# Designing a minibinder for Tma16

The target is translation machinery-associated protein 16 homolog from Dictyostelium discoideum.

Target sequence: MNKKDKKKAPQKVAKVLHPLSRKAKKLTLEGIRDIKKEKNANIRKKEQKPIKQLLDHFQEIVKKENKKIFTESEVSDIIDQFLKTKTPEEEIKQVTSRTNKLEFTKSQHNDEIKEFKNNGYSVPDLTNANYVRFLLNWDGDMKYITQQSLPLKKFKYIEQPKNEMETDSK

Starting binder: SELERELRRLIDEKYRVLFGPLSDEAYEYYMKRIYEIRAIMDSEDFDEEMAREVIEMLRELLREMKEAQREYERELRRARGQ

Predicted structure:
């Protein structure tokens, strides 16, 4: 009996019943979308706090500077500014009333500074004009950030030269 | 599904074209069009019929972008005396 039902079901004309396959695909797609949407929202909240803050900071700089390409020294300076902005003194003071949270925040900040100075910090490769232009036009949605659209590259701390030539006094 | 594969292929191809030679104005215009299309894909109403419409929109946009790249390449050659 089940094998005769299989013979009925695999009629190729019946299999070409696009209405049934389309309805089943539509229902499955809607179910998958709902699950992915909820899961992606939760992942986005957890993952995006550090990475989205980084990308937003870099985008602000790209928009402000109106440059097509950046040097490694300029990228290093942007990282230095980001690390200072990410943990301002006011946030550290606000955390001082929670000893365990304060120690974690200080340790995490110090680890990031060590990573930047010793090994480099992974940021958008703004030494490539394609990625600068992509970031300039980015709408802020992390879905558009992929290895193909905006790869990350490590940049080490580079000490910025002093602007002594702009000083008028002798 | 075959529909999801075609959408992914078209989106990947659009990024490859975006990283080719385009004027800044054309790049900004096409980026806005791509983000508008992505907003349709992210809507709660998105279904198989809308996916077919989005595929057609992406194919048309891709043709426009490639033509804009060819025009920009010709302008670059003229500016360099080639």
């Amino acid at each position: 009996m089940n094998k005769k039902d299989k013979k009925k079901a695999p009629q190729k004309v019946a299999k070409v019943l696009h209405p049934l396959s389309r309805k089943a695909k539509k229902l499955t797609l809607e179910g998958i979308r709902d699950i992915k949407k909820e899961k992606n929202a939760n992942i986005r909240k957890k993952e995006q706090k550090p990475i989205k803050q980084l990308l937003d900071h870099f985008q602000e700089i790209v928009k402000k500077e109106n440059k097509k390409i950046f040097t490694e020294s300029e990228v290093s300076d942007i990282i230095d500014q980001f690390l200072k902005t990410k943990t301002p003194e006011e946030e550290i003071k606000q955390v001082t009333s929670r000893t365990n949270k304060l120690e974690f925040t200080k340790s995490q900040h110090n680890d990031e500074i060590k990573e930047f100075k010793n090994n480099g910090y992974s940021v958008p490769d703004l030494t490539n004009a394609n990625y600068v232009r992509f970031l300039l036009n980015w709408d802020g949605d992390m879905k558009y950030i992929t290895q193909q659209s905006l790869p990350l590259k490590k940049f080490k701390y580079i000490e910025q030269p002093k602007n002594e030539m702009e000083t008028d006094s002798k | 599904s075959e529909l999801e594969r075609e959408l992914r292929r078209l989106i990947d191809e659009k990024y490859r074209v975006l990283f080719g030679p385009l004027s800044d104005e054309a790049y900004e215009y096409y980026m806005k069009r791509i983000y508008e299309i992505r907003a349709i894909m992210d809507s709660e109403d998105f279904d198989e019929e809308m996916a077919r419409e989005v595929i057609e929109m992406l194919r048309e946009l891709l043709r426009e972008m490639k033509e804009a790249q060819r025009e920009y390449e010709r302008e670059l050659r003229r500016a360099r005396g080639q």

Every structure and outcome here comes from computational prediction, and none has been measured.

## Design 1: Tyr27Asn/Tyr35Gln/Ser43Trp/Glu48Trp

Binder Tyr27 lies against target Arg133, Phe134 and Asn137, and Tyr35 against target Trp138, Asp139 and Tyr144. What happens when both become amides and two noncontacting positions become tryptophan?

Prediction: The design ranks far below its parent, the best design so far, which here is the starting binder. No reliable pose emerges, possibly because aromatic packing is lost.

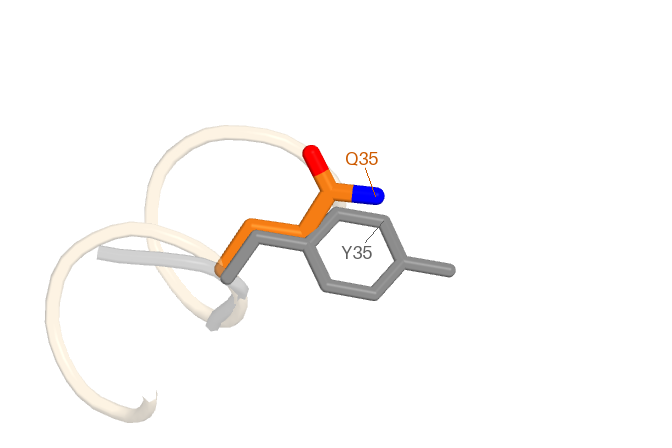
Tyr35Gln, with the old side chain gray and the new orange; target residues, blue in close-ups, are too distant to appear. Here and below, any dashes link polar atoms that lie close in one sampled model; only those that persist from model to model count as bonds in the text.

## Design 2: Asp24Gln/Tyr35Ile/Arg38Trp/Glu44Tyr

Binder Asp24 forms salt bridges with target Lys68 and Arg133, while Tyr35 and Arg38 touch target Tyr144. How does an uncharged set of replacements fare?

Prediction: The effect is strongly negative, and the binder has no dependable placement. Losing the salt bridges may contribute, but no replacement is isolated.

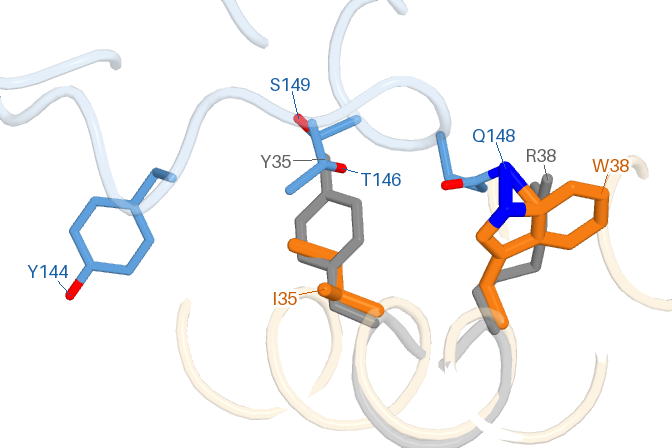
Tyr35Ile/Arg38Trp with target Tyr144, Thr146, Gln148 and Ser149.

## Design 3: Asp24Glu/Met57Leu

What follows from lengthening binder Asp24, the partner of target Lys68 and Arg133, while replacing Met57 outside the interface?

Prediction: This design ranks far lower, with no trustworthy pose. Both replacements are conservative, and the contacts do not explain the drop.

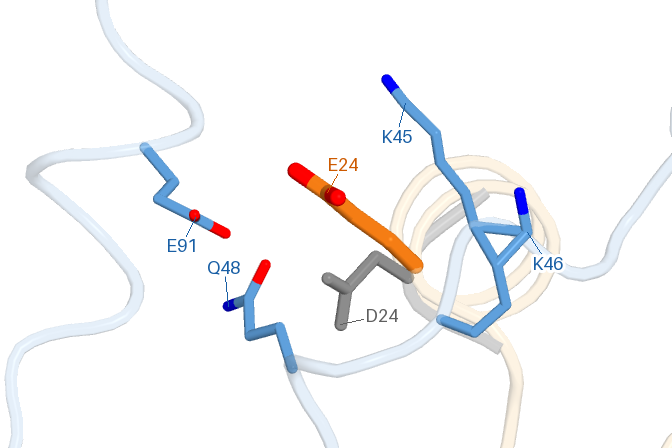
Asp24Glu with target Lys45, Lys46, Gln48 and Glu91.

## Design 4: Tyr27Phe/Glu48Asp/Lys66Arg

Binder Tyr27 hydrogen-bonds to the backbone of target Phe134; the other positions make no steady contact. Does its hydroxyl matter?

Prediction: The ranking is about unchanged. In a shifted pose, Phe27 rests against target Asn130, Arg133 and Phe134, suggesting that the ring suffices.

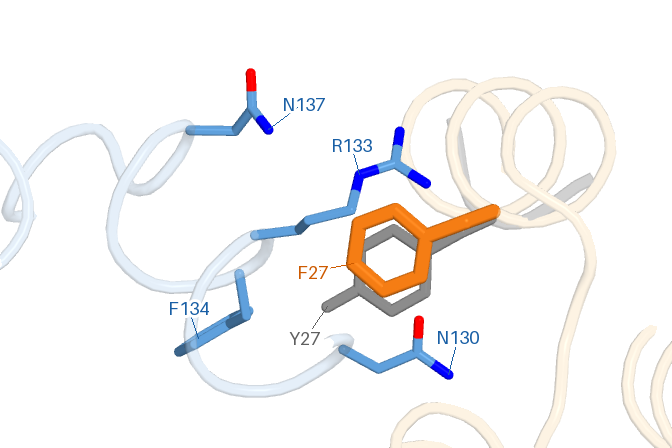
Tyr27Phe with target Asn130, Arg133, Phe134 and Asn137.

## Design 5: Arg8Gln/Ile11Met/Tyr27Phe

Binder Arg8 and Ile11, on the first helix, have no steady target partners. What if they change as Tyr27 loses its hydroxyl?

Prediction: The effect is positive, and this becomes the parent. Met11 reaches target Tyr144, Gln8 grazes target Tyr144 and Thr146, and Phe27 preserves the ring's packing. As the pose shifts, binder Arg38 gains a salt bridge to target Asp139. Methionine's flexible, nonpolar chain plausibly suits the tyrosine ring, though the credit is shared.

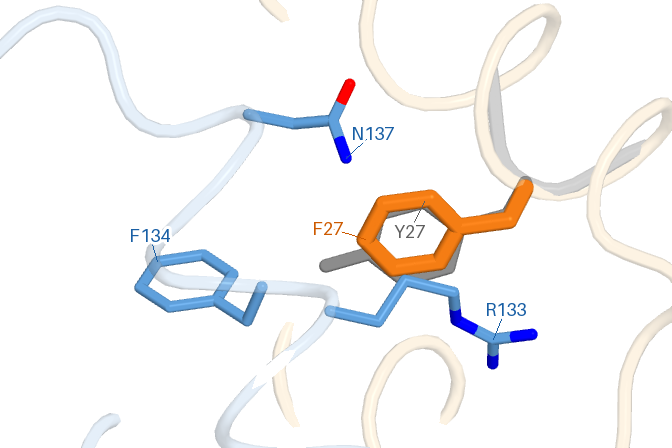
Tyr27Phe with target Arg133, Phe134 and Asn137.

## Design 6: Arg33Lys/Tyr35Met

Binder Tyr35 now hydrogen-bonds to the target backbone at Asn137 and Asp139, while binder Arg33 has no steady contact. How do methionine and lysine compare?

Prediction: The design probably ranks lower. Met35 touches target Asp139 without those hydrogen bonds, and binder Met11 leaves target Tyr144. Either loss could matter.

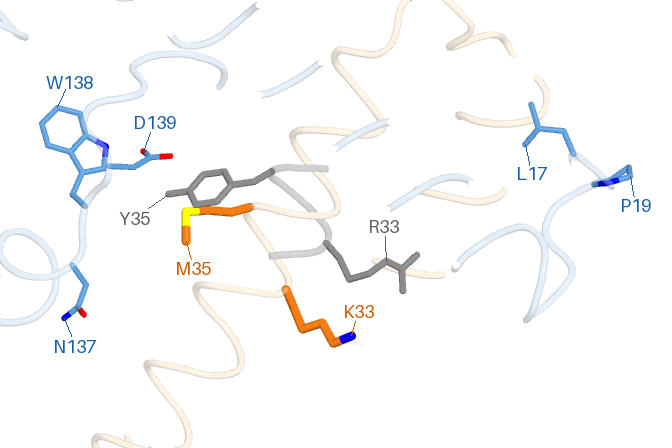
Arg33Lys/Tyr35Met with target Leu17, Pro19, Asn137, Trp138 and Asp139.

## Design 7: Tyr35Met/Ala39Gly

Binder Ala39 touches target Gly31 and Ile35. What if it loses its methyl group alongside the same Tyr35 replacement?

Prediction: Modelled affinity is lower. Met35 again keeps only packing against target Asp139, and Gly39 loses contact. Glycine may also loosen the helix.

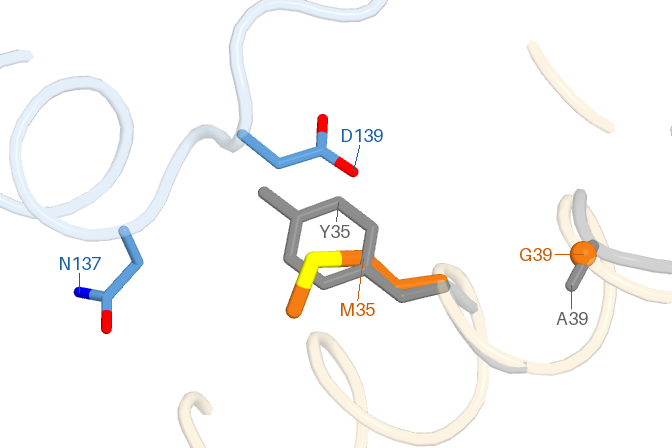
Tyr35Met/Ala39Gly with target Asn137 and Asp139.

## Design 8: Gln8Tyr/Phe27Ala

Binder Gln8 brushes target Tyr144 and Thr146, while Phe27 covers target Arg133, Phe134 and Asn137. What comes of adding one ring and removing another?

Prediction: The effect is sharply negative, leaving no credible pose. Alanine is probably too small to cover that patch, although Tyr8 could also interfere.

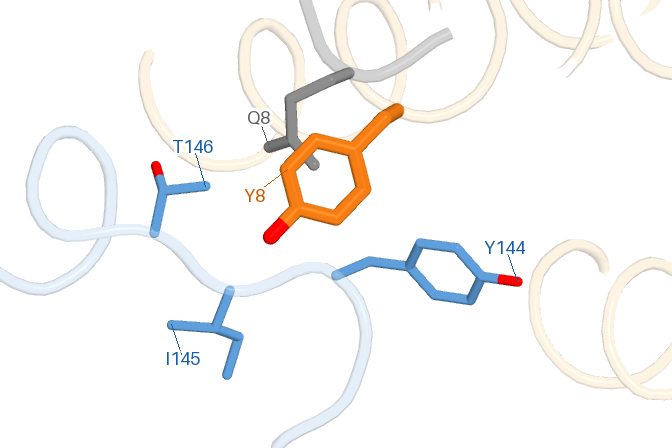
Gln8Tyr with target Tyr144, Ile145 and Thr146.

## Design 9: Glu28Asp/Tyr30Ser/Tyr35Met/Glu67Arg

Binder Glu28 skims target Asn137, and Tyr35 bonds to the target backbone; the other positions lack steady contacts. How does this combination rank?

Prediction: It ranks lower. Asp28 gains a salt bridge to target Arg133, but Met35 lacks tyrosine's hydrogen bonds and binder Tyr15 leaves target Ile145. The losses may outweigh the gain.

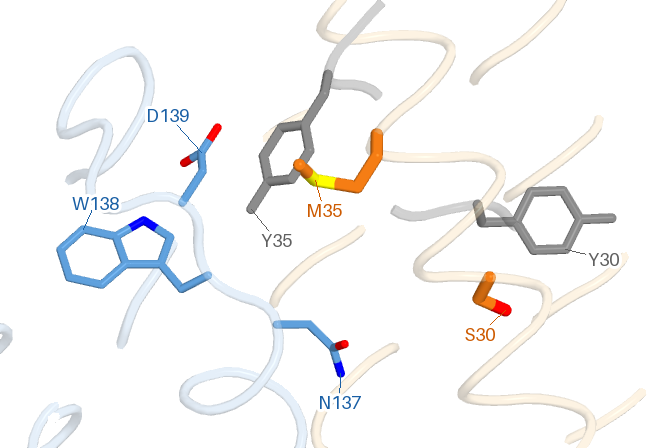
Tyr30Ser/Tyr35Met with target Asn137, Trp138 and Asp139.

## Design 10: Asp24Tyr/Arg38Asn

Binder Asp24 pairs with target Arg133, and binder Arg38 with target Asp139 and Asp141. What does neutralizing both do?

Prediction: Expected affinity is much lower, and the pose is unresolved. Removing complementary charges at both ends of the contact surface is a likely cause.

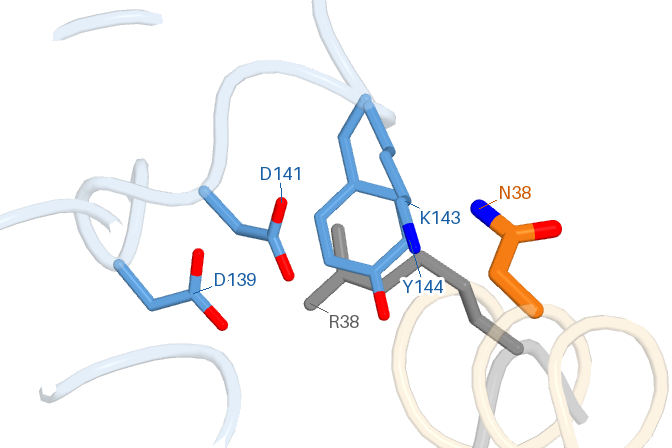
Arg38Asn with target Asp139, Asp141, Lys143 and Tyr144.

## Design 11: Lys14Met/Asp24Glu/Glu28Asp

Binder Asp24 pairs with target Arg133, while Glu28 hardly reaches target Asn137. What if the acids trade lengths and noncontacting Lys14 becomes methionine?

Prediction: The design ranks higher and becomes the parent. Glu24 bridges to target Lys68 and Arg133, Asp28 also engages that arginine, and Met14 stays off the interface. The acids may work together, since each appeared without the other in a lower-ranking design, though accompanying replacements cloud the comparison.

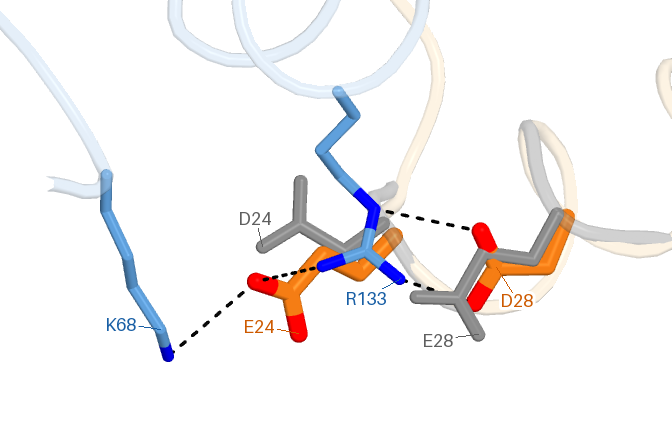
Asp24Glu/Glu28Asp with target Lys68 and Arg133.

## Design 12: Tyr15Trp/Arg38Asn

Binder Tyr15 sits against target Phe134, Ile145 and Ser149, and Arg38 pairs with target Asp139 and Asp141. How do a larger ring and a short amide fare?

Prediction: There is little net change. Trp15 moves to target Gln148, Leu150 and Pro151, while Asn38 touches target Tyr144 and hydrogen-bonds to Gln148. These contacts may offset the lost salt bridges.

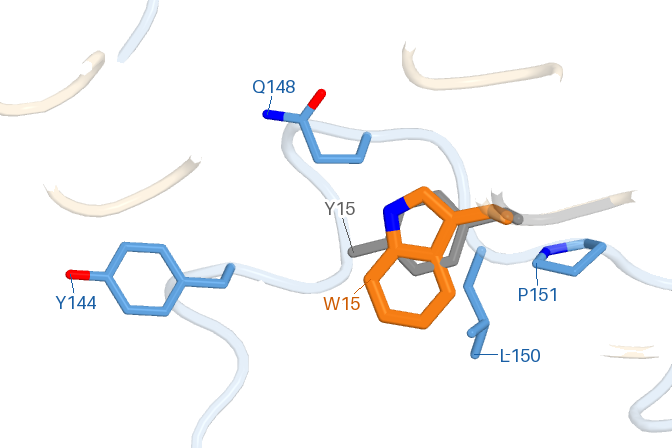
Tyr15Trp with target Tyr144, Gln148, Leu150 and Pro151.

## Design 13: Met11Ile/Met14Asn/Tyr15Phe/Arg38Leu

Binder Met11 touches target Tyr144, Tyr15 meets target Phe134, and Arg38 pairs with the target's aspartates. What if all change along with Met14?

Prediction: The ranking falls steeply, without a reliable pose. Leucine cannot form salt bridges, and the altered first helix may be unable to compensate.

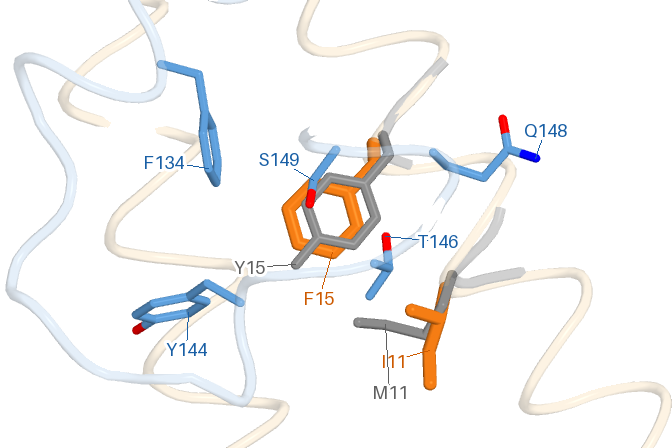
Met11Ile/Tyr15Phe with target Phe134, Tyr144, Thr146, Gln148 and Ser149.

## Design 14: Tyr15Phe/Tyr35Phe/Arg38Gln

In the parent, Tyr15 supplies packing, Tyr35 hydrogen bonds and Arg38 salt bridges. What happens without the hydroxyls and the charge?

Prediction: Computed affinity is far lower, and placement is uncertain. Losing polar contacts around target Asp139 from both binder positions 35 and 38 may be responsible.

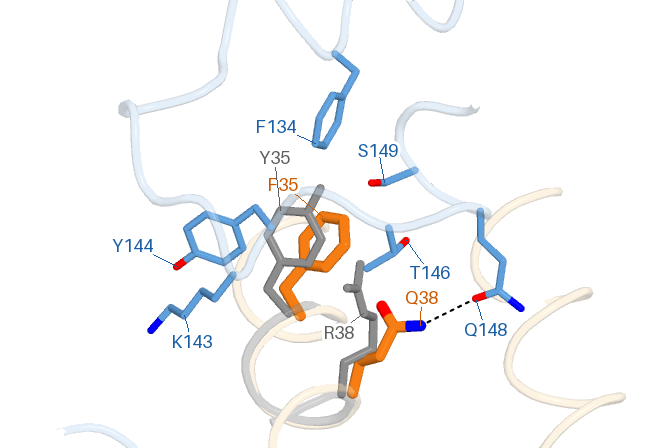
Tyr35Phe/Arg38Gln with target residues including Phe134, Lys143 and Tyr144.

## Design 15: Asp12Arg/Tyr15Phe

Binder Asp12 hydrogen-bonds to target Thr146, and Tyr15 contacts target Phe134, Ile145 and Ser149. What does reversing the charge and removing the hydroxyl do?

Prediction: The design ranks about level with the parent. In a different pose, Arg12 grazes target Gln148 and Ser149, while Phe15 meets target Ile145, Ser149, Leu150 and Pro151. This surface seems to accept a ring in several arrangements.

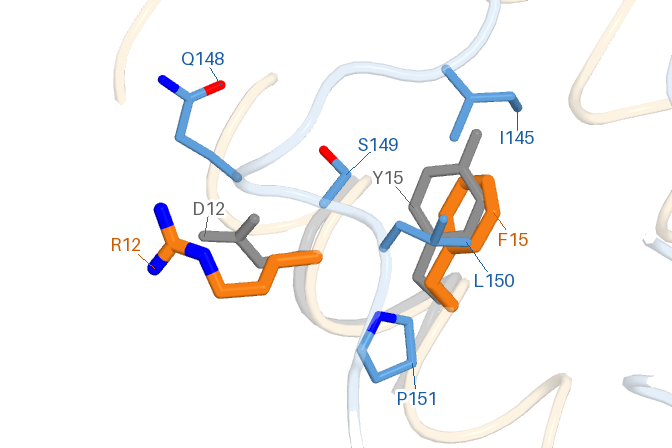
Asp12Arg/Tyr15Phe with target Ile145, Gln148, Ser149, Leu150 and Pro151.

## Design 16: Ala39Gly/Met50Lys/Glu73Ile

None of these binder positions steadily touches the target in the current parent. Does replacing them matter?

Prediction: The effect is roughly neutral. The new residues also stay off the target, and contact changes elsewhere apparently balance out.

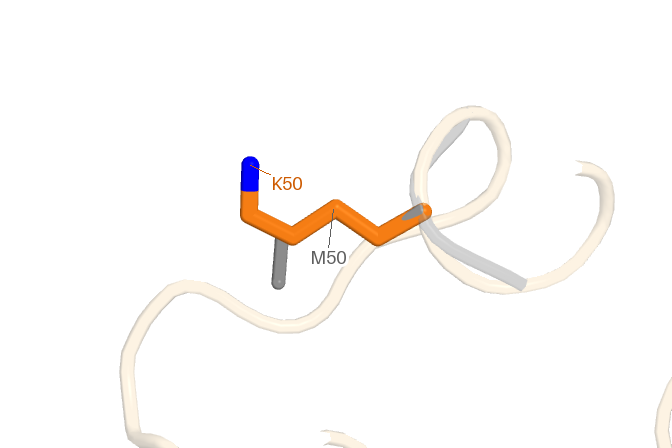
Met50Lys, with no target residue near enough to show.

## Design 17: Arg33Lys/Leu58Gln

Binder Arg33 and Leu58 likewise lack steady target partners. How does their replacement rank?

Prediction: It ranks higher, and both replacements carry forward. Neither new residue contacts the target, though the pose shifts and binder Gln8 takes over from Met11 against target Tyr144. The contacts do not clearly explain the gain.

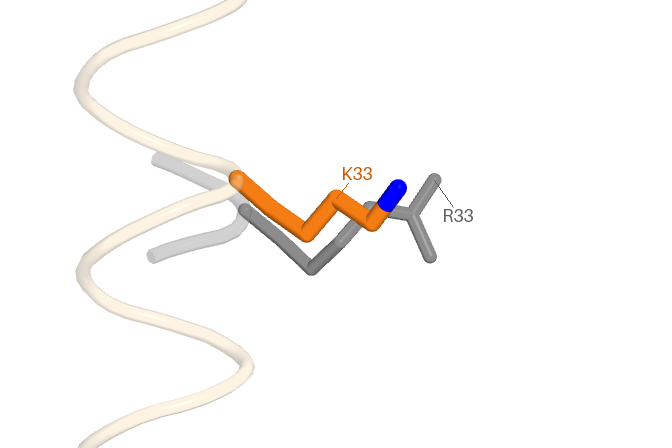
Arg33Lys, with no target residue near enough to show.

## Design 18: Val17Ser/Tyr29Arg/Tyr35Met/Glu67Arg

Of these binder residues, only Tyr35 engages the target, at Asn137 and Asp139. How does methionine fare in this company?

Prediction: The effect is positive, making this the parent. Met35 only brushes target Asp139, while binder Phe19 gains packing against target Leu150. Earlier Met35 designs ranked lower or probably lower, so the value of Tyr35 seems to depend on context. No single replacement can be credited.

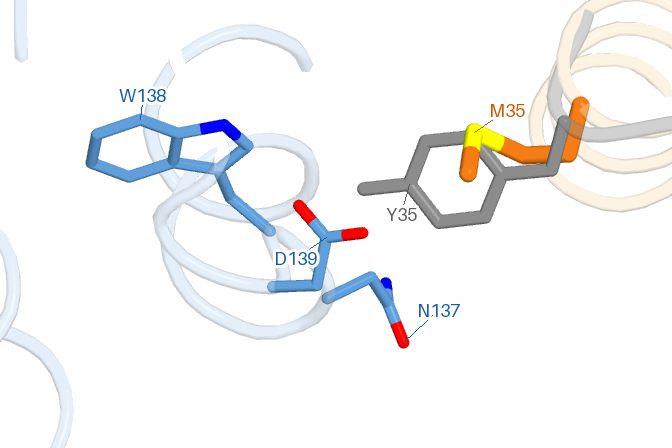
Tyr35Met with target Asn137, Trp138 and Asp139.

## Design 19: Leu3Glu/Phe19Gln/Tyr30Ser/Met57Leu

Binder Phe19 nestles among target Tyr131, Phe134, Leu150 and Pro151; the other positions make no steady contact. What if an amide takes the ring's place?

Prediction: Modelled affinity is much lower, with no convincing pose. Glutamine probably suits this hydrophobic patch poorly, although the other replacements may disturb the fold.

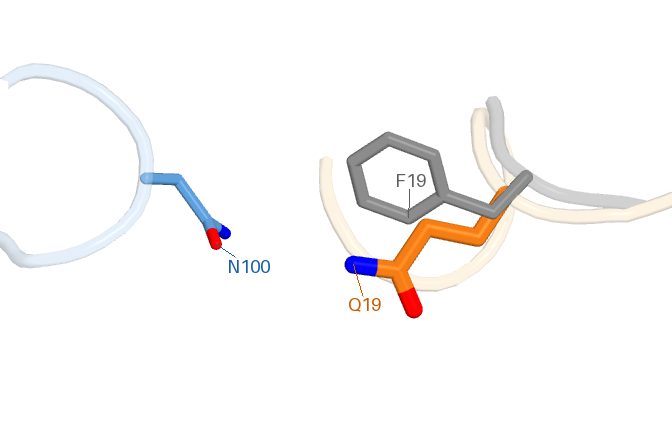
Phe19Gln with target Asn100.

## What does this target want from a binder?

Design 18 is the overall best, ranking far above the start with a confidently predicted interface. It accumulates the replacements from designs 5, 11, 17 and 18.

Final binder: SELERELQRLMDEMYRSLFGPLSEEAFDRYMKKIMEIRAIMDSEDFDEEMAREVIEMQRELLREMKRAQREYERELRRARGQ

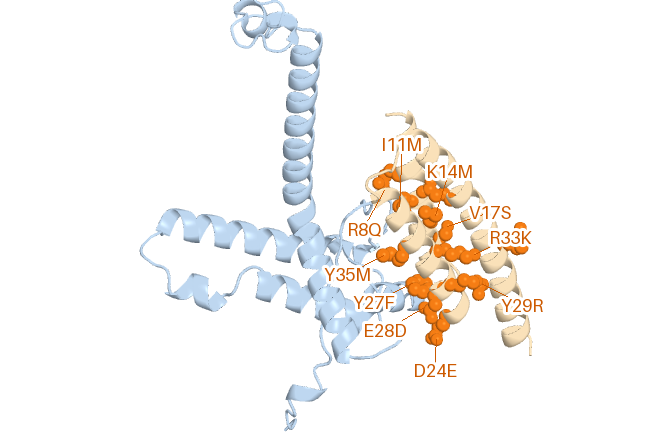
The final complex, with the target pale blue, the binder pale orange and side chains that differ from the start as orange spheres.

The predictions favor aromatic side chains at binder positions 15, 19 and 27, gathered with Met31 around target Phe134. Position 27 appears not to need a hydroxyl. Beside this core, they favor binder Glu24 and Asp28 facing target Arg133, with the longer acid also reaching target Lys68.

At the other end, binder Gln8, Met11, Arg38 and Met41 offer long side chains to target Tyr144. Complementary polar groups surround them: binder Arg38 pairs with target Asp141, binder Asp42 with target Lys143, and binder Asp12 hydrogen-bonds to target Thr146 and Ser149.

The predictions disfavor small or polar substitutes for the rings at binder positions 19 and 27, an uncharged position 24, and removal of Arg38 without compensating contacts. Because every design combines replacements, each of these preferences remains an inference.